Client: The target is flagellar assembly protein H from Limnofasciculus baicalensis. Where does the binder sit?

Consultant: On a helical surface combining a glycine- and glutamine-rich stretch with a leucine-rich one. All structures and binding effects here are computed estimates, untested by experiment.

Client: Target sequence: MALAPLFQQKLEEAIQQGIQQGVQQGIQQGVQQGRQEGVQQGRQEGAQQGVQQGKRLIVENLLRVRFGEFSDRILPLVEPLSGLPSEDLTLLLLQFSQLSGDELGVEEVPRLVVEAFLKLRFGESDDDFARMVESLLALSSDELASLLLQLSQVSRDDFLARFGE

The starting two-helix minibinder: MNEEERLEAIGFTQDIIEFLRSEVKLLERILKAGEHDPKATRALIRLTKGIIREAEKIKKALENM

Predicted starting complex, target first:
């Protein structure tokens, strides 16, 4: 009993230190990218990169806080998640916060992500929705992340030819 | 870091802060609407505010260079 409050305090301190390091690294990396692109394409594109970096910071820190060491399994999904519209991302993050913080909870993250992306791209009433979900869940996290980054560029027919079977 | 790089870093950090503040406002609306778990929503608000605080520290440090 006395160990649980002390453990919780030490966990919170480690989380805060991780947030500090993640924010510093993310800002430094984003400044370097935004500077190169902003010089050629103007400040409006730099502001959009700031928005995307903000989304990345929230996603990465939530996954680390919620899932601890198990978050490494799903970190590849941070990049595609950062591309979601803010309201859709926020609701998905609330779903992650309700999962258990252990291996079983982290194993559910890919399904929630896939369902969100497919609903946005093709609609949840699509006759092949369940088949598309199961096909994408067979991919590794790295393969899934790469596919989700490209999903907006893939027609429904091309997707079904490649993944719906 | 030269002055152009410093000013760009300040602007980029400010863009992040502004987005994160808008995210807190969205979460506060979700909390008031009561349609989602309030404990999870408050936890996400606290996380997001923590990120804002760290970004504000970085911005202030850049401004004082």
């Amino acid at each position: 009993m006395a160990l649980a409050p002390l453990f919780q305090q030490k966990l919170e301190e480690a989380i805060q230190q991780g947030i500090q390091q993640g924010v510093q690294q993310g800002i430094q990396q984003g400044v370097q990218q935004g500077r190169q692109e902003g010089v050629q394409q103007g400040r409006q594109e730099g502001a959009q990169q700031g928005v995307q970096q903000g989304k990345r910071l929230i996603v990465e820190n939530l996954l680390r806080v919620r899932f601890g060491e198990f978050s490494d399994r799903i970190l590849p999904l941070v990049e595609p998640l950062s591309g979601l519209p803010s309201e859709d991302l926020t609701l998905l993050l609330l779903q992650f916060s309700q999962l258990s913080g252990d291996e079983l909870g982290v194993e559910e993250v890919p399904r929630l992500v896939v369902e969100a992306f497919l609903k946005l791209r093709f609609g949840e009433s699509d006759d092949d929705f369940a088949r598309m979900v199961e096909s994408l869940l067979a991919l590794s996290s790295d393969e899934l992340a790469s596919l989700l980054l490209q999903l907006s560029q893939v027609s429904r027919d091309d997707f079904l030819a490649r993944f719906g079977e | 870091m030269n002055e152009e790089e410093r000013l760009e870093a300040i602007g980029f950090t400010q863009d992040i802060i502004e987005f994160l503040r808008s995210e807190v406002k969205l979460l506060e609306r979700i909390l008031k609407a009561g349609e989602h778990d309030p404990k999870a929503t408050r936890a996400l608000i606290r996380l997001t505010k923590g990120i804002i605080r760290e970004a504000e520290k970085i911005k202030k440090a850049l401004e004082n260079m």

Take Glu8Gln + Phe19Leu in the binder. Glu8 grazes target Arg35 and Val39, while Phe19 rests on Val51, Gly54 and Lys55. Would the variant lose grip?

Consultant: Yes, its predicted grip loosens greatly, with no reliable pose. Leucine may cover that patch less well than a flat ring, but the lost charge could also matter.

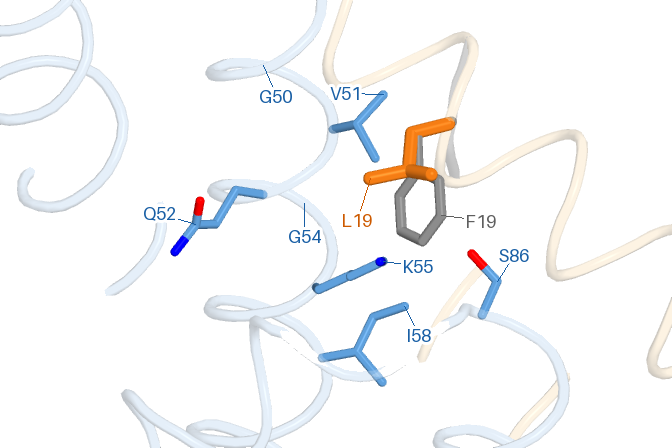
Phe19Leu laid onto the earlier pose, with the old side chain gray, the new one orange, and target residues including Val51, Gly54 and Lys55 blue. In every panel, a dashed line is a polar contact in that particular model; only those that persist from model to model count as bonds in the text.

Client: Glu5 forms a salt bridge with target Arg35, and Ile16 lies against Gly50 and Gln53. Does Glu5Phe + Ile16Leu improve complementarity?

Consultant: No, predicted binding worsens sharply. Phe5 meets target Val31 and Arg35, and Leu16 moves to Ile27 and Leu57. Binder Glu54 gains a hydrogen bond to target Gln20, which apparently cannot offset the lost salt bridge or altered packing.

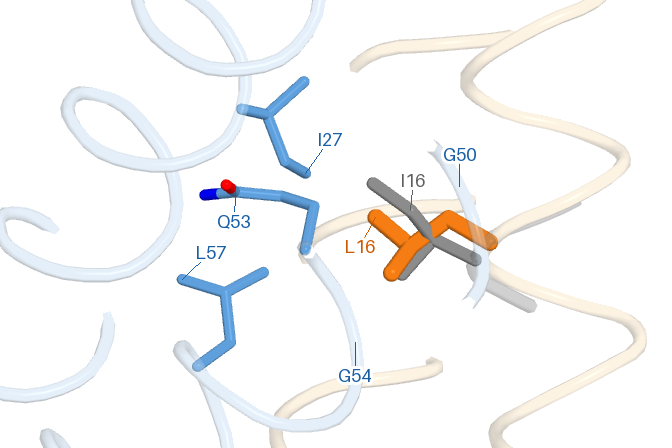
Ile16Leu near target Ile27, Gly50, Gln53 and Leu57.

Client: Glu23 touches target Ile58 and hydrogen-bonds to Thr90; Ala40 brushes Leu94, Ser97 and Gln98. Does Glu23Gln + Ala40Glu outperform the starting design?

Consultant: No, it is predicted to underperform badly, and its placement is uncertain. Glutamine may be a weaker partner for target Thr90, or glutamate may be unwelcome beside Leu94.

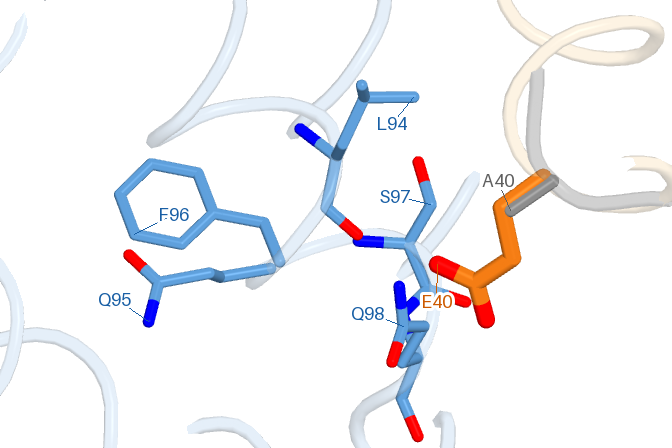
Ala40Glu laid onto the earlier pose, near target Leu94, Ser97 and Gln98.

Client: Is Phe19Tyr + Ala55Tyr a poorer binder? Phe19 covers target Val51, Gly54 and Lys55, and Ala55 hardly reaches Val23 and Ile27.

Consultant: No, a roughly equivalent one in the model, so the starting design stays. Tyr19 keeps those contacts, suggesting either ring fits. Tyr55 reaches target Ile15, Ile19 and Leu57, but the pose shifts and binder Ile58 leaves target Ile27, perhaps cancelling any gain.

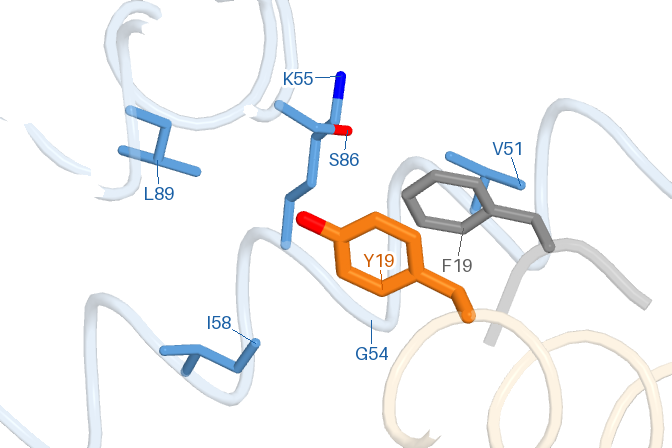
Phe19Tyr near target Val51, Gly54 and Lys55.

Client: Asp37, in the loop, skims target Gln98, and Ile51 sits against Leu57, Ile58 and Asn61. Would Asp37Pro + Ile51Leu lose grip?

Consultant: No, its expected grip stays about the same, and neither mutation is kept. Pro37 settles against target Gln98, and Leu51 adds Val23 to the existing contacts. This mostly nonpolar spot seems to accept a similarly sized side chain.

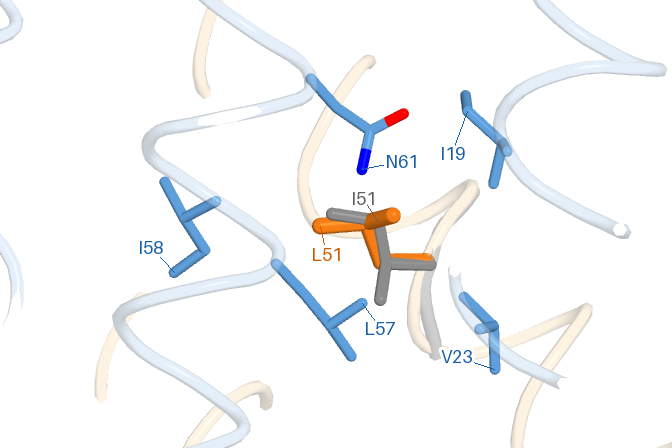
Ile51Leu among target Val23, Leu57, Ile58 and Asn61.

Client: Does Phe19Asp + Leu44Thr improve the fit? It replaces the ring over target Val51, Gly54 and Lys55, and the leucine touching Leu94.

Consultant: No, computed binding is far worse, without a dependable pose. Both mutations trade hydrophobic surface for smaller polar groups, probably leaving nonpolar target patches poorly covered.

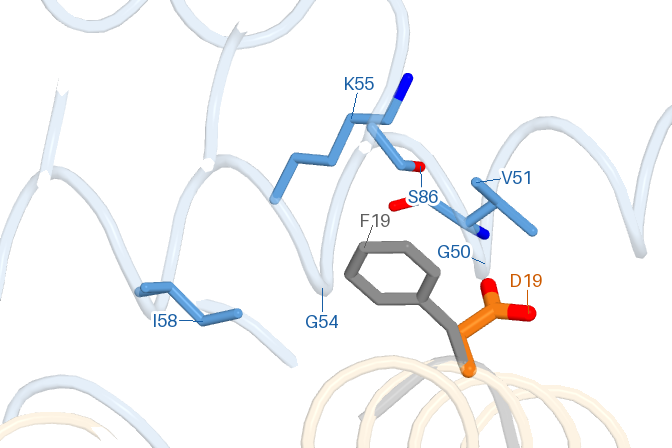
Phe19Asp laid onto the earlier pose, near target Val51, Gly54 and Lys55.

Client: Ala55 has only marginal contact with target Val23 and Ile27. Does Ala55Asn alone outperform the starting design?

Consultant: Yes, it is predicted to outperform, becoming the best design so far. Asn55 only grazes target Val23 and Leu57, so the contacts do not explain the gain. Later variants carry it.

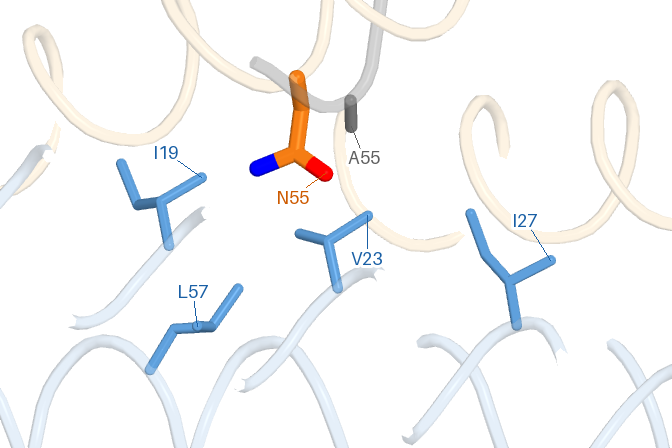
Ala55Asn near target Val23, Ile27 and Leu57.

Client: Ile16 meets target Gly50 and Gln53, and Phe19 meets Val51, Gly54 and Lys55. Is Ile16Gln + Phe19Leu a poorer binder?

Consultant: Yes, much poorer by prediction, with no trustworthy pose. Both variants containing Leu19 fare badly, which casts suspicion on losing the ring, although neither isolates it.

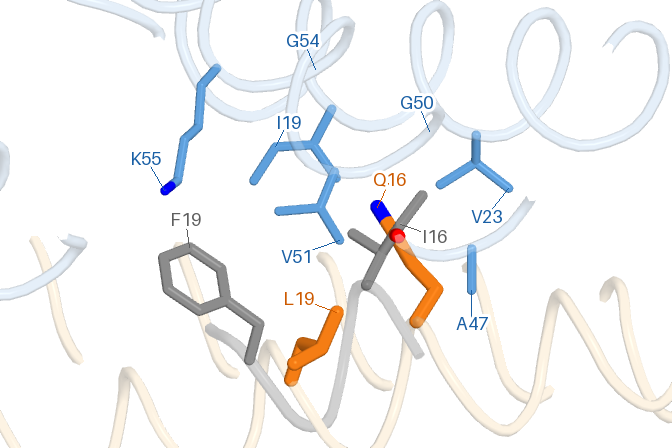
Ile16Gln + Phe19Leu near target Gly50, Val51, Gly54 and Lys55.

Client: In the best design so far, Glu5 just brushes target Val31. Would Glu5Tyr lose grip?

Consultant: Yes, its modelled grip loosens, although Tyr5 makes fuller contact with target Val31. Like Phe5, it removes a negative charge from the neighborhood of target Arg35, which may matter more than added packing.

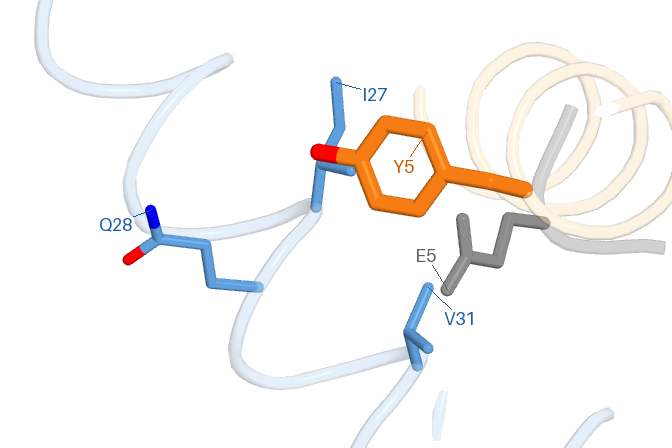
Glu5Tyr near target Ile27, Gln28 and Val31.

Client: Glu8 lightly touches target Val31, Gly34 and Arg35, while Ala40 rests on Ser97. Does Glu8Gln + Ala40Leu improve complementarity?

Consultant: No, predicted binding falls steeply. Gln8 skims target Gly34, Arg35 and Gly38, and Leu40 contacts Leu3, Ser97 and Gln98. Both larger replacements for Ala40 accompany large losses, so space may be limited there, but Gln8 has also appeared only in poor variants.

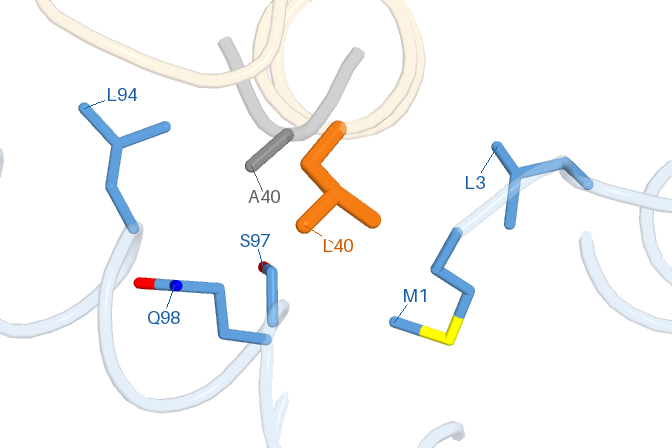
Ala40Leu near target Leu3, Ser97 and Gln98.

Client: Ile16 lies on target Gly50 and Gln53, and Asp37 now leans on Gln98. Does Ile16Thr + Asp37Pro outperform the best design so far?

Consultant: Yes, it outperforms in the prediction, and both mutations carry forward. Thr16 hydrogen-bonds to the backbone of target Gly50 and still touches Gln53. Pro37 stays on target Gln98, while binder Asn55 settles onto target Val23. Glycine leaves its backbone accessible, which plausibly suits a short hydroxyl side chain, and proline may steady the loop. Neither is tested alone.

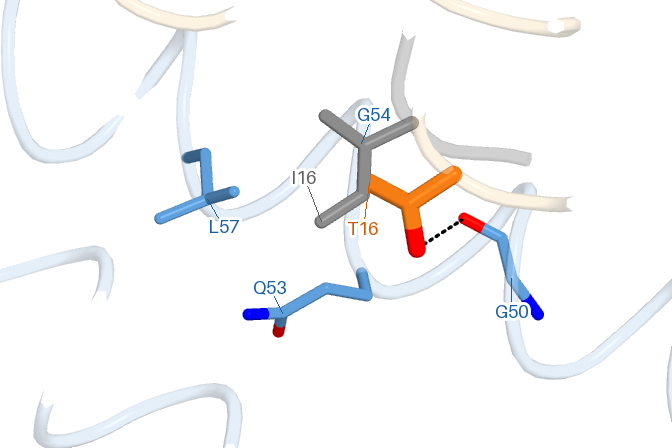
Ile16Thr near target Gly50, Gln53, Gly54 and Leu57.

Client: Ile51 now nestles among target Ile19, Leu57 and Ile58. Is Ile51Trp a poorer binder?

Consultant: Yes, a far poorer one by prediction, with no convincing pose. Since leucine appears tolerated here, tryptophan is probably too bulky for the space between helices.

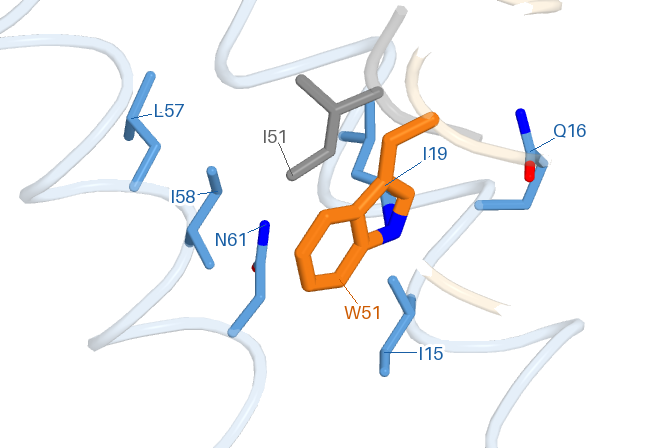
Ile51Trp near target Ile19, Leu57, Ile58 and Asn61.

Client: Glu23 touches target Ile58 and hydrogen-bonds to Thr90, and Thr41 contacts Leu94. Would Glu23Met + Thr41Met lose grip?

Consultant: Yes, its expected grip loosens drastically, leaving the pose unresolved. Methionine cannot reproduce that hydrogen bond. With the Gln23 result, this suggests the carboxylate matters, though both variants include a second mutation.

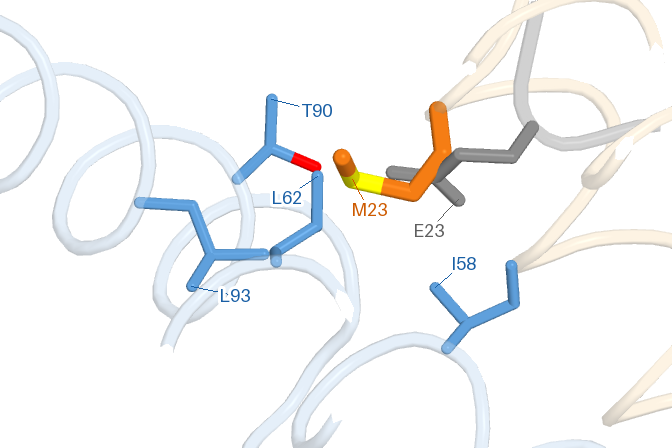
Glu23Met near target Ile58, Leu62, Thr90 and Leu93.

Client: Phe12 spans target Gly30, Gln49, Gly50 and Gln53. Does Phe12Pro improve the fit?

Consultant: No, modelled binding worsens. Pro12 scarcely reaches target Gly46 and Gly50. Binder Glu8 loses target Arg35, and binder Ile51 and Glu54 lose target Ile19. The ring probably fills room left by the glycines, whereas proline is small and may distort the helix.

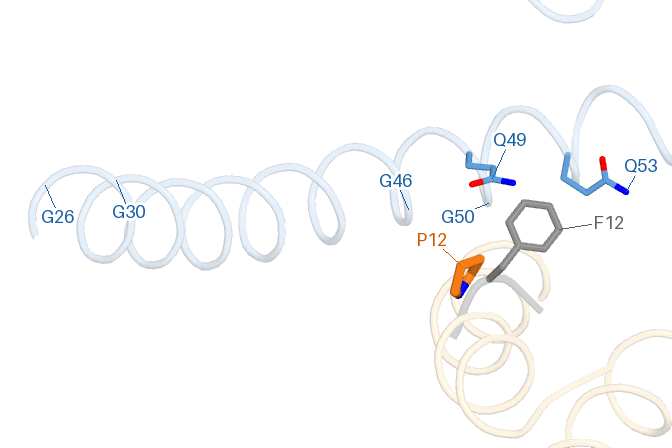
Phe12Pro near target Gly30, Gly46, Gln49, Gly50 and Gln53.

Client: Leu47 sits against target Asn61 and Leu62. Does Leu47Tyr outperform the best design so far?

Consultant: No, it is predicted to underperform by a wide margin. Tyr47 keeps target Leu62 and reaches Val65, but gives up Asn61. The longer, rigid ring seems unable to sit where leucine does.

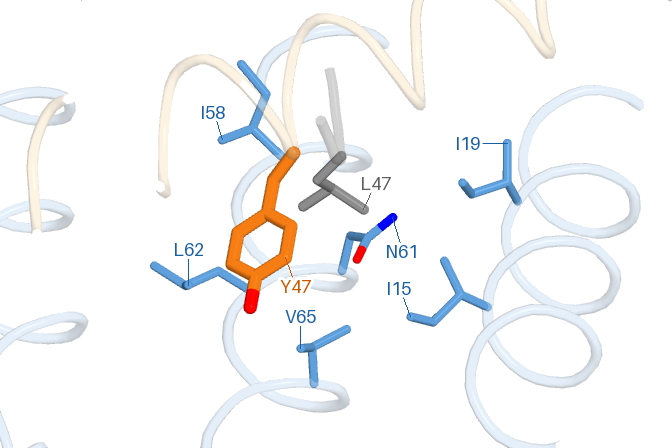
Leu47Tyr near target Asn61, Leu62 and Val65.

Client: Phe19 now covers target Val51, Gly54, Lys55 and Ser86, and Leu27 touches Thr90. Is Phe19Met + Leu27Ala a poorer binder?

Consultant: Yes, the model makes it poorer. Met19 swaps target Ser86 for Ile58, and Ala27 has no consistent contact. Binder Leu26 gains target Ser86, but Glu8 loses target Arg35, and Ile30 and Thr41 lose target Leu94. Either the missing ring or the shortened side chain could be unsettling the interface.

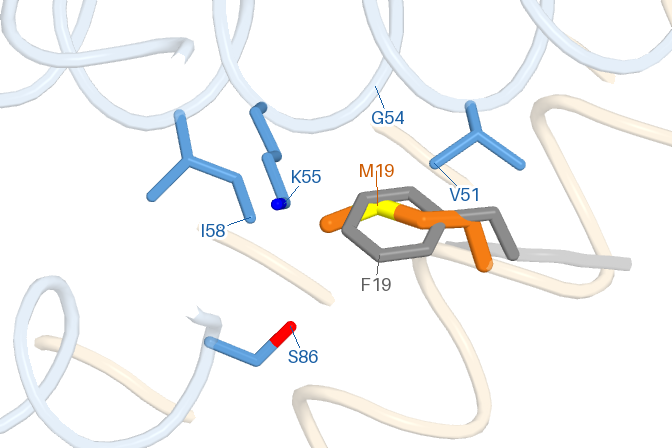
Phe19Met near target Val51, Gly54, Lys55, Ile58 and Ser86.

Client: Leu26 rests on target Glu87 and Thr90, and Leu47 on Asn61 and Leu62. Would Leu26Val + Leu47Pro lose grip?

Consultant: Yes, its computed grip loosens severely, and no pose is credible. Proline in mid-helix removes a backbone hydrogen bond and may kink the binder, while valine has less reach than leucine.

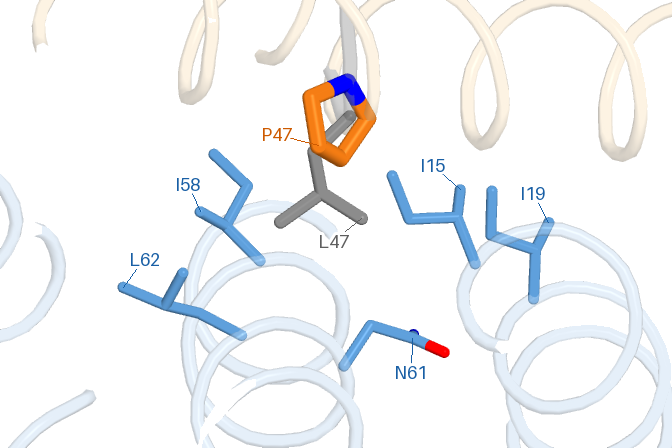
Leu47Pro laid onto the earlier pose, near target Ile58, Asn61 and Leu62.

Client: Glu8 contacts target Arg35, while Glu54 hydrogen-bonds to Gln16 and touches Ile19 and Gln20. Does Glu8Met + Glu54Leu improve complementarity?

Consultant: No, predicted binding is essentially unchanged, so neither is kept. Met8 brushes target Val31 and Gly34, and Leu54 retains only Ile19. Binder Thr41, Asn55 and Ile58 also lose target Leu94, Val23 and Ile27, respectively. The contacts do not explain the tie, but neither glutamate looks essential.

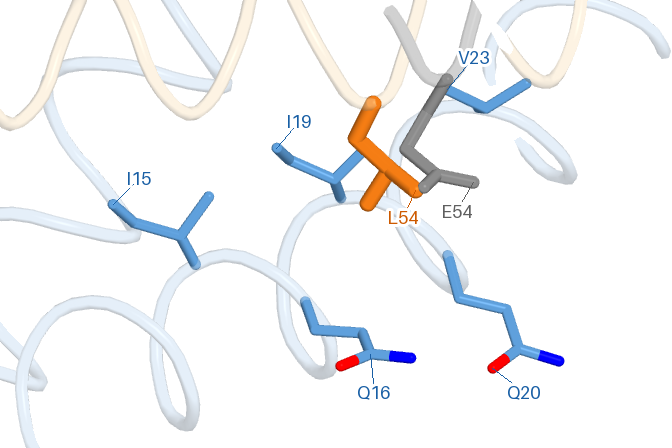
Glu54Leu near target Gln16, Ile19 and Gln20.

Client: Which design is best overall?

Consultant: The one carrying Ile16Thr + Asp37Pro + Ala55Asn. It is predicted to bind far better than the starting design, with a confidently modelled interface.

Its sequence: MNEEERLEAIGFTQDTIEFLRSEVKLLERILKAGEHPPKATRALIRLTKGIIRENEKIKKALENM

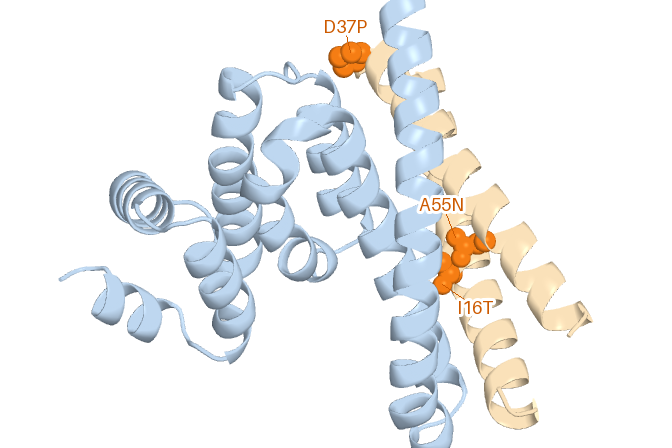
The final complex, with the target pale blue, the binder pale orange, and the side chains that differ from the start as orange spheres.

Client: What does this target want from a binder?

Consultant: The predictions favor rings over the target's glycine-rich surface: binder Phe12 at Gly30 and Gly50, and Phe19, or possibly tyrosine, at Val51 and Gly54. They favor medium aliphatic side chains on the second helix, with binder Leu47 against target Asn61 and Leu62, and isoleucine or leucine at 51 against Leu57 and Ile58. Binder Leu27 covers target Thr90, and Ile30 and Leu44 cover target Leu94, though their separate contributions are unknown.

Among polar contacts, they favor binder Glu5 near target Arg35, Glu23 bonded to target Thr90, and Thr16 bonded to the target's Gly50 backbone, the last in combination with loop Pro37. Asn55 helps for unclear reasons, while binder positions 8 and 54 look more negotiable.

They disfavor large rings at binder positions 5, 47 and 51, and proline within the helices. Less certainly, because the mutations come in pairs, they argue against enlarging Ala40, replacing Glu23 or giving up the ring at 19.